A nanobody against a bacterial transcriptional regulator

The surface this nanobody covers is a helical face of a transcriptional regulator from Pseudomonadota, where aromatic and aliphatic side chains lie among polar and charged ones. Every structure here, and every verdict on whether binding rises, falls or holds, is computed rather than measured.

Target sequence: MTTQQEFLRDAATTLNLTQKELATRMCAPWETFRKWLMPSESGSYREMPEIAWQLVSEILAHEKLKIKNLKNG

Starting nanobody: QVQLQESGGGLVQAGGSLRLSCAASGRTSSLEIMGWFRKAPGKEREFVAAIIDVLDKIYYADSVKGRFAFSRDNAKNTVYLQMNSLKPEDTAVYYCVATPTVNRGWRKPEGYKYWGQGTQVTVSS

Predicted complex (target, then binder):
Amino acid sequence: MTTQQEFLRDAATTLNLTQKELATRMCAPWETFRKWLMPSESGSYREMPEIAWQLVSEILAHEKLKIKNLKNG
Amino acid sequence: QVQLQESGGGLVQAGGSLRLSCAASGRTSSLEIMGWFRKAPGKEREFVAAIIDVLDKIYYADSVKGRFAFSRDNAKNTVYLQMNSLKPEDTAVYYCVATPTVNRGWRKPEGYKYWGQGTQVTVSS
Repeated sequence: MTTQQEFLRDAATTLNLTQKELATRMCAPWETFRKWLMPSESGSYREMPEIAWQLVSEILAHEKLKIKNLKNG
Repeated sequence: QVQLQESGGGLVQAGGSLRLSCAASGRTSSLEIMGWFRKAPGKEREFVAAIIDVLDKIYYADSVKGRFAFSRDNAKNTVYLQMNSLKPEDTAVYYCVATPTVNRGWRKPEGYKYWGQGTQVTVSS
């Protein structure tokens, strides 16, 4: 499993989202997102751009902040 | 901008335990990953363990799973590596590592911007 596959799967699990829901949350077309999940030896594999790595990280950080604010309320 | 200081290395017999500590100072609030690498003589630097902060998830190299336990203090400035059931092949310089962004190379040395000076762990048979 590539580090890219690992990160996307773990992010979806952490956010309690399906992979398609995560793609939607990222504003990524499903056809593009599914290629990010391919094994690196696949002809359909696509390397996830750095901006997408950052976007997933910011979505995760934002969700953590929202959870903290709900606990205060 | 971030300094990392390891401690806790030493000499131990096979089957023994050591606990490594790493204190981070400077602009530590920007760090997304903190972890440990090791370099044994004649080998490349090897991933050992790390936490990805936004996931609250700890990752281990297969060679240390079940024997090493990573932890972090509540302030997120200090990480620990509890090393149990040590083997001679665990002998290495252990480096604390950190970086501000999750990236493709986080299981490789190139994924980390900040490195400690290292602490020697020697496991005698």

Numbering is sequential along each chain and follows no antibody scheme. In the starting model, the binder's CDR2 loop lays V54 and L55 on a patch formed by target F7, D10, A11, T14, L60 and A61, with salt bridges to target D10 and K64. Its CDR3 loop sets V102 against target F7 and W53, while two arginines reach target glutamates. Each step makes one change to the baseline, the best design so far, and only an improvement is carried forward.

Problem. A quick check on D53W in the binder: gain, loss or wash?

Solution. A large predicted loss. In CDR2, the aspartate forms a salt bridge and a backbone hydrogen bond with target K64. Tryptophan keeps only the backbone bond, and binder D56 loses its own bridge to K64. Depriving that lysine of both acidic partners probably explains much of the damage.

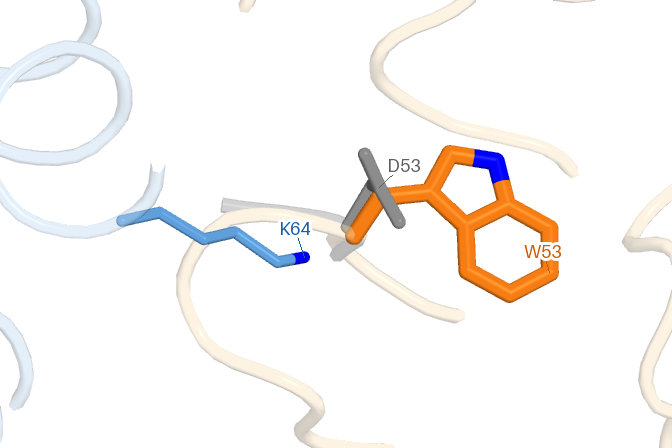
Binder change D53W, with the old side chain in gray, the new one in orange and target K64 in blue. In every panel, a dashed line is a polar contact in that particular model; the description keeps to bonds found in a majority of the models.

Problem. Should D53V go into an affinity-maturation round?

Solution. No, it is predicted to undermine binding, though less than tryptophan does. Again the backbone bond to target K64 survives and both salt bridges go. New CDR3 contacts with target E50 and S57 do not compensate. Two very different uncharged replacements fall short, which suggests that the charge matters here.

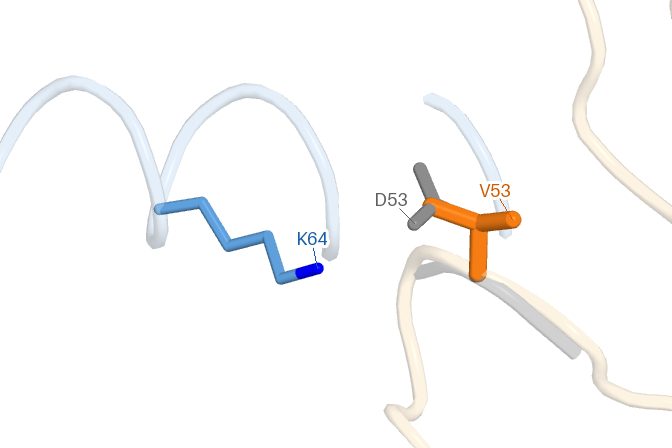
Binder change D53V beside target K64.

Problem. Does T101F weaken or strengthen the binder's grip?

Solution. Neither: the modelled grip is essentially unchanged, and the baseline keeps threonine. Either residue at this CDR3 position rests against target Q54. Elsewhere, binder W106 gains contact with target E6, while binder E32 comes near the similarly charged target E58. The ring itself finds no new partner.

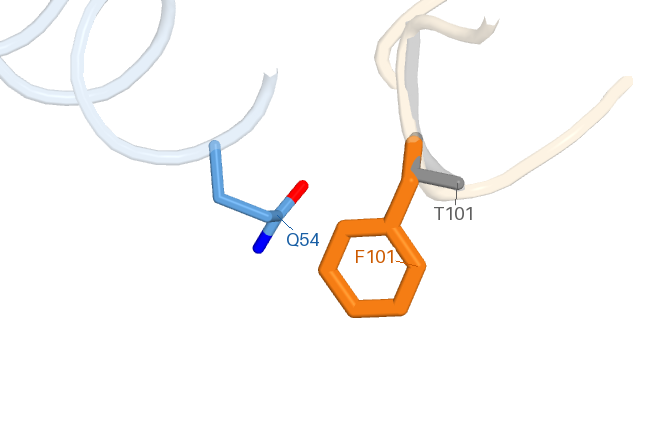
Binder change T101F beside target Q54.

Problem. If we make R107Y, does binding suffer?

Solution. Yes, predicted binding suffers badly. This CDR3 arginine lies against target T3 and forms a salt bridge with target E6. Tyrosine retains only the T3 contact, and several other interactions lapse, including the bridge from binder D56 to target K64. A rigid ring may sit poorly here, though this step cannot tell us which loss matters.

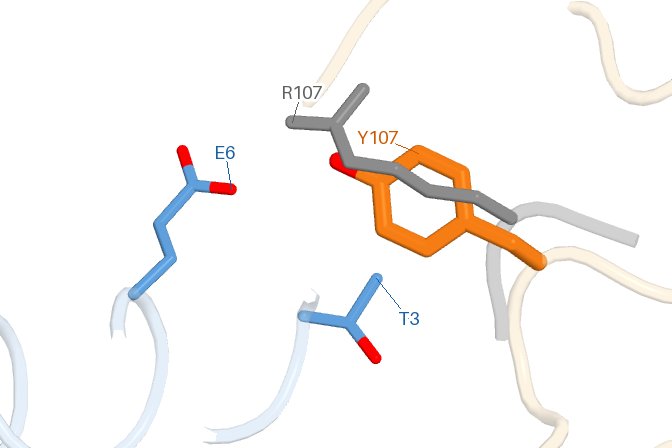
Binder change R107Y with target T3 and E6.

Problem. Should we expect Y59D to boost binding?

Solution. No, expect a steep decline. The CDR2 tyrosine leans on target E6 and hydrogen-bonds to target D10. Aspartate does neither and puts a negative charge near E6, so repulsion probably compounds the loss. Binder N103 gains contacts with target E50 and W53, but they do not rescue the design.

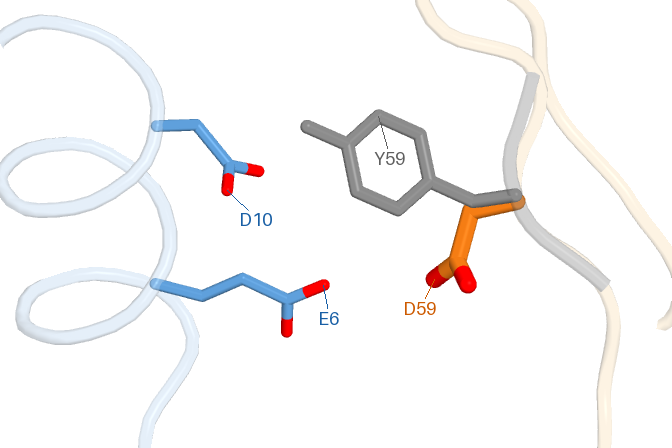
Binder change Y59D with target E6 and D10.

Problem. Does R107F make the binder stick better?

Solution. No, computed binding is far worse. Like tyrosine, phenylalanine touches target T3 without bridging to E6. Binder R104 also loses its hydrogen bonds to target T3 and M48. With or without a hydroxyl, an aromatic ring seems unsuited to this position.

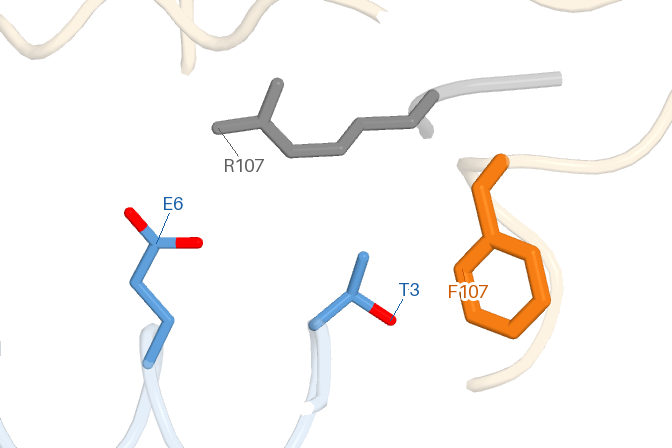
Binder change R107F with target T3 and E6.

Problem. Is Y59I a gain, a loss or a wash?

Solution. A heavy loss in the prediction. Isoleucine only grazes target E6 and has no hydroxyl to offer target D10. No charge is introduced this time, so losing the tyrosine's reach and hydrogen bond appears costly even without repulsion.

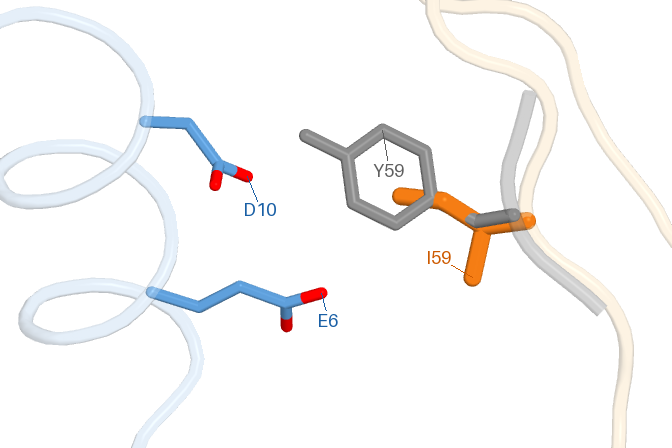
Binder change Y59I with target E6 and D10.

Problem. Does R107D belong in an affinity-maturation round?

Solution. Yes, it is predicted to boost binding, and it joins the baseline. Aspartate stays against target T3 but gives up the bridge to target E6, so that bridge is evidently dispensable. Binder N103 now meets target E50 and W53, with a backbone hydrogen bond to W53, and binder K76 no longer sits near the like charge of target K64. Binder T101 and R104 lose contacts with target Q54 and T3, respectively. A short side chain may let CDR3 settle more favorably than arginine or a ring allows.

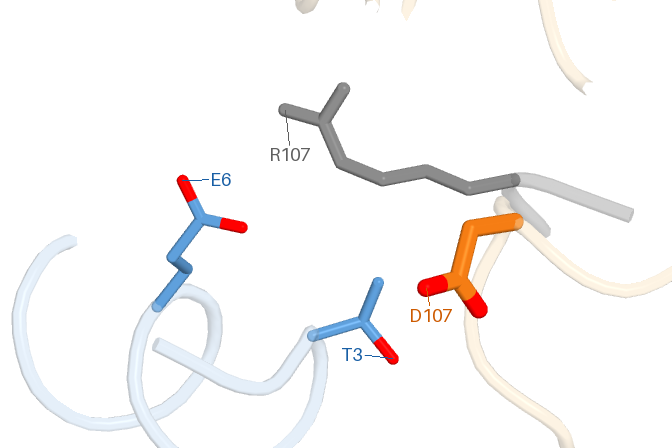
Binder change R107D with target T3 and E6.

Problem. Does K57E tighten or loosen the grip?

Solution. It greatly loosens the predicted grip. The CDR2 lysine lies along target D10 and forms a salt bridge with it, whereas glutamate finds no lasting contact. Binder N103 also leaves target W53. The likely cause is that an acid now stands where D10 had a positive partner.

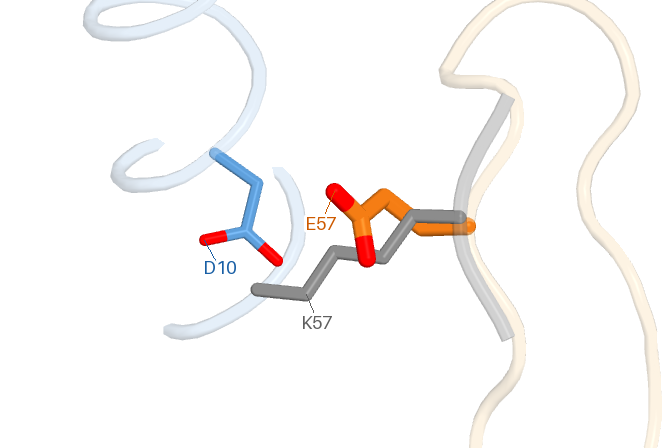
Binder change K57E beside target D10.

Problem. Would binding suffer with Y59F?

Solution. Yes, modelled binding falls. Phenylalanine preserves the packing against target E6, and the only contact lost is the hydrogen bond to target D10. This points to a contribution from the hydroxyl itself. The larger penalties for aspartate and isoleucine, on the earlier baseline, suggest that the ring contributes too.

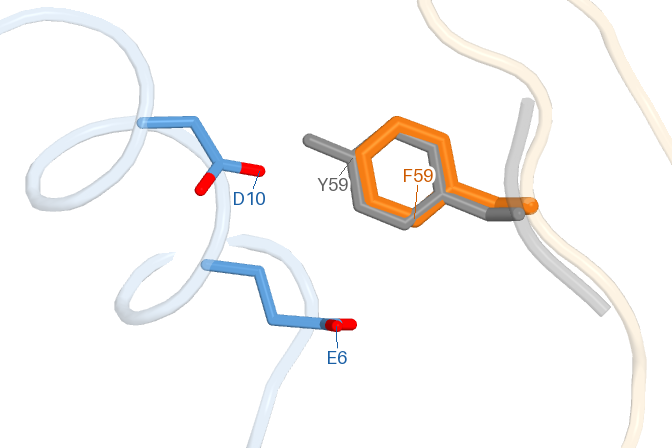
Binder change Y59F with target E6 and D10.

Problem. Is a boost likely from V54G?

Solution. No, a sharp decline is predicted. This CDR2 valine sits against target L60, while glycine merely brushes target T14, L60 and K64. The binder shifts on the target, and its N103 loses hold of target E50 and W53. Removing the side chain probably costs both hydrophobic packing and loop rigidity.

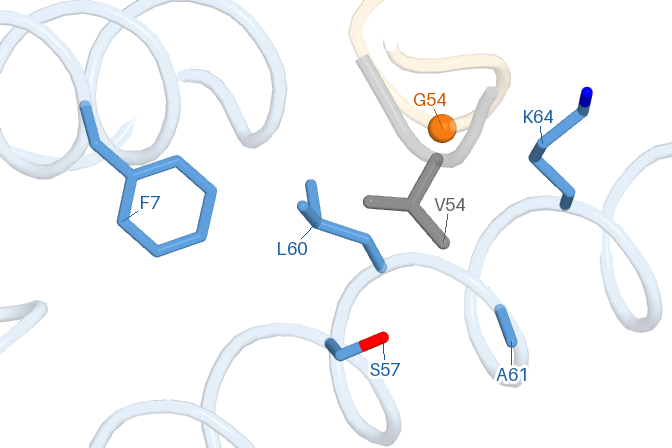
Binder change V54G with target F7, S57, L60, A61 and K64.

Problem. Would the binder stick better with N103P?

Solution. No, predicted binding is much worse. In the baseline, this CDR3 asparagine contacts target E50 and W53 and makes a backbone hydrogen bond to W53. Proline keeps only a faint touch on W53. It restricts the backbone and lacks an amide hydrogen, and either feature could disrupt the arrangement.

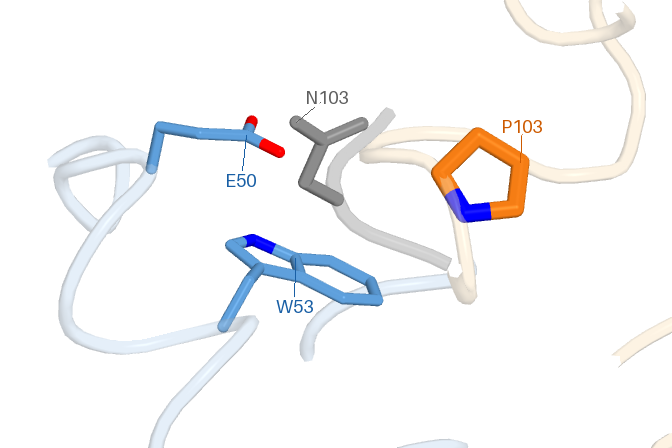
Binder change N103P with target E50 and W53.

Problem. Now R104I: gain, loss or wash?

Solution. A predicted loss. The CDR3 arginine forms a salt bridge with target E50. Isoleucine still touches E50 but cannot answer its charge, and neighboring binder N103 loses target W53. Nonpolar contact seems a poor substitute for an ion pair here.

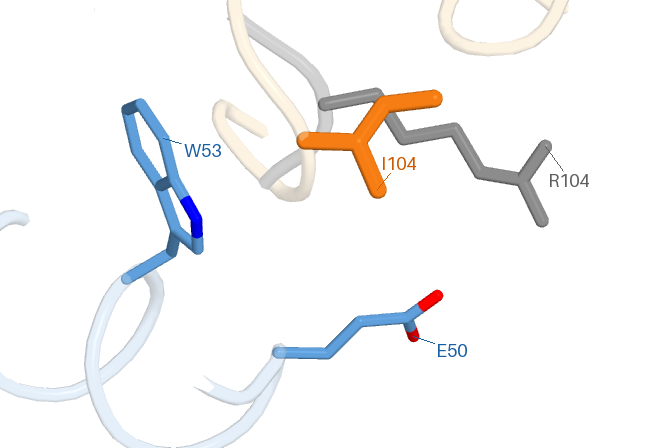
Binder change R104I with target E50 and W53.

Problem. Should we take V54W into affinity maturation?

Solution. No, it is expected to weaken binding. Tryptophan keeps valine's contact with target L60 and adds S57. However, binder D53 and N103 lose their backbone hydrogen bonds to the target, and binder V102 leaves target W53. The extra bulk may disturb the surrounding fit, so valine looks better sized than either glycine or tryptophan.

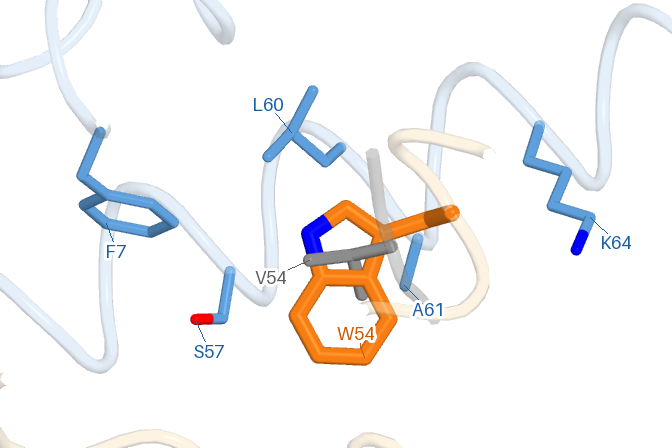
Binder change V54W with target F7, S57, L60, A61 and K64.

Problem. Does D107H strengthen or weaken the grip?

Solution. It weakens the computed grip severely. Histidine still meets target T3, but binder N103 loses target E50 and W53, and binder K76 is again close to target K64. This undoes much of what accompanied the aspartate and supports the inference that rings fit poorly here.

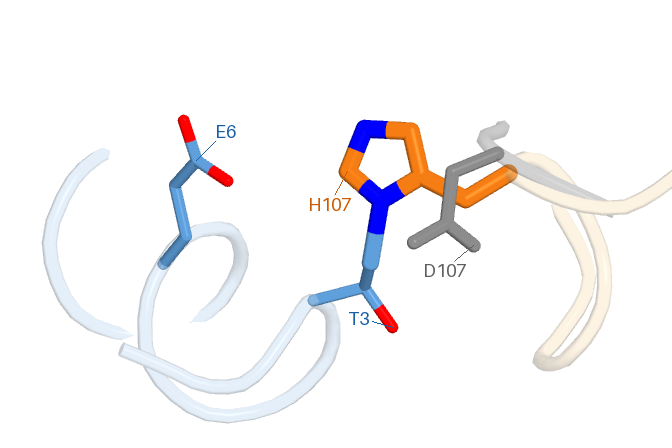
Binder change D107H with target T3 and E6.

Problem. If we make L55F, does binding suffer?

Solution. No, predicted binding improves, and the baseline now carries L55F with R107D. In the preceding baseline, this CDR2 leucine touches target F7, D10, A11 and L60. Phenylalanine keeps them all and reaches T14, probably because its flat ring covers this largely nonpolar patch more fully. Binder V102 gains a backbone hydrogen bond to target S57, and binder D107 a hydrogen bond to target T3. In exchange, binder N103 loses its firm hold on target W53, and binder D53 its backbone bond to target K64.

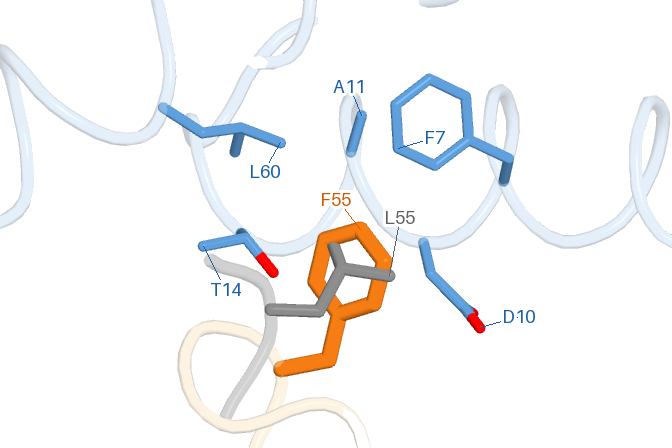
Binder change L55F with target F7, D10, A11, T14 and L60.

Problem. Should we expect a boost from N103G?

Solution. No, expect a decline. The asparagine now only skims target E50, W53 and Q54, and glycine does much the same while also grazing S57. The contacts do not explain the result, although added flexibility in CDR3 is one possibility.

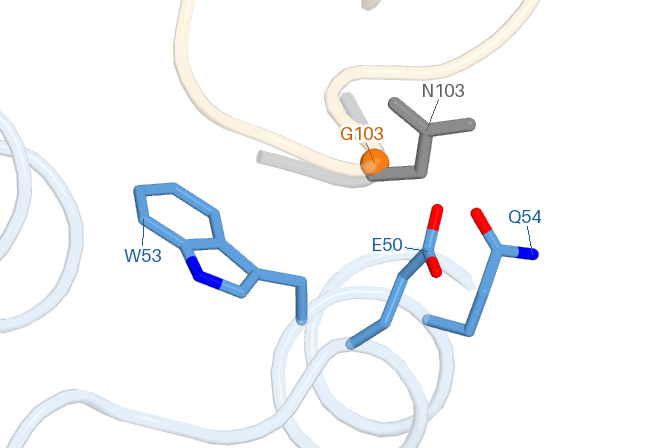
Binder change N103G with target E50, W53 and Q54.

Problem. Does F55W help the binder stick?

Solution. No, it makes modelled binding far worse. Tryptophan still covers target F7, D10, A11 and L60 but misses T14, and binder V102 loses its backbone bond to target S57. The patch accepts leucine and favors phenylalanine, so the double ring probably has too much bulk or an unsuitable shape.

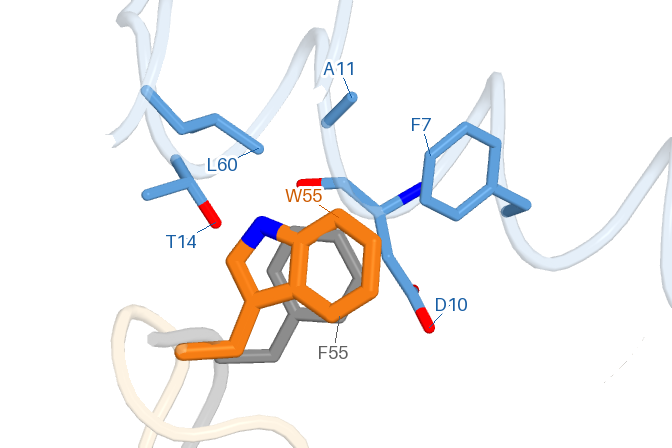
Binder change F55W with target F7, D10, A11, T14 and L60.

Problem. A quick check on R104K: gain, loss or wash?

Solution. A predicted loss. Lysine keeps the salt bridge to target E50, so the contacts offer no clear cause. Since isoleucine also falls short, arginine's longer reach and broad guanidinium group may matter along with its charge.

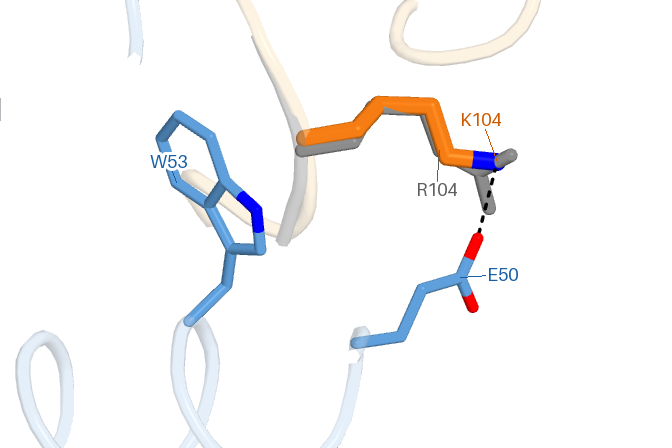
Binder change R104K with target E50 and W53.

The best design overall carries L55F and R107D. It is predicted to bind better than the starting nanobody, and its interface is modelled with confidence.

Final sequence: QVQLQESGGGLVQAGGSLRLSCAASGRTSSLEIMGWFRKAPGKEREFVAAIIDVFDKIYYADSVKGRFAFSRDNAKNTVYLQMNSLKPEDTAVYYCVATPTVNRGWDKPEGYKYWGQGTQVTVSS

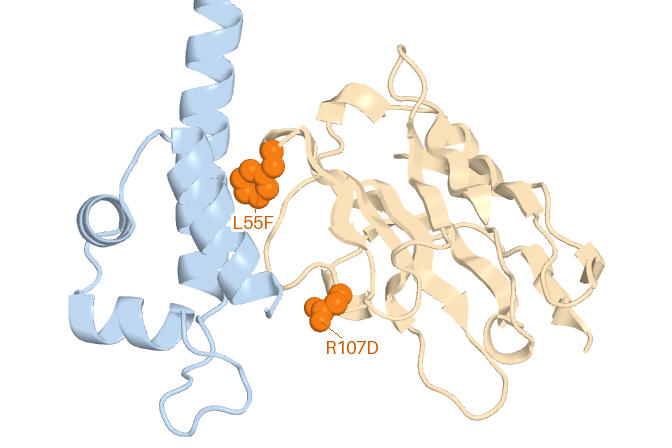
The final complex, with the target in pale blue, the binder in pale orange and the changed side chains, F55 and D107, as orange spheres.

What, then, does this target want from a binder? The predictions favor a hydrophobic center of well-matched size: binder F55 over target F7, D10, A11, T14 and L60, with binder V54 against L60. Binder V102 and W106 also rest on target F7, though no step tests them.

Around that center, the predictions favor specific polar partners: an acid at binder position 53 for target K64, lysine at 57 for target D10, tyrosine at 59 for target E6 and D10, and arginine at 104 for target E50. In CDR3 they also prefer asparagine at 103 and a short aspartate at 107, hydrogen-bonded to target T3.

The binder choices they disfavor are acids at 57 or 59, rings at 107, tryptophan at 53, 54 or 55, glycine at 54 or 103, and proline at 103. Even the conservative Y59F and R104K carry a predicted cost, so at those positions the exact polar group is worth keeping.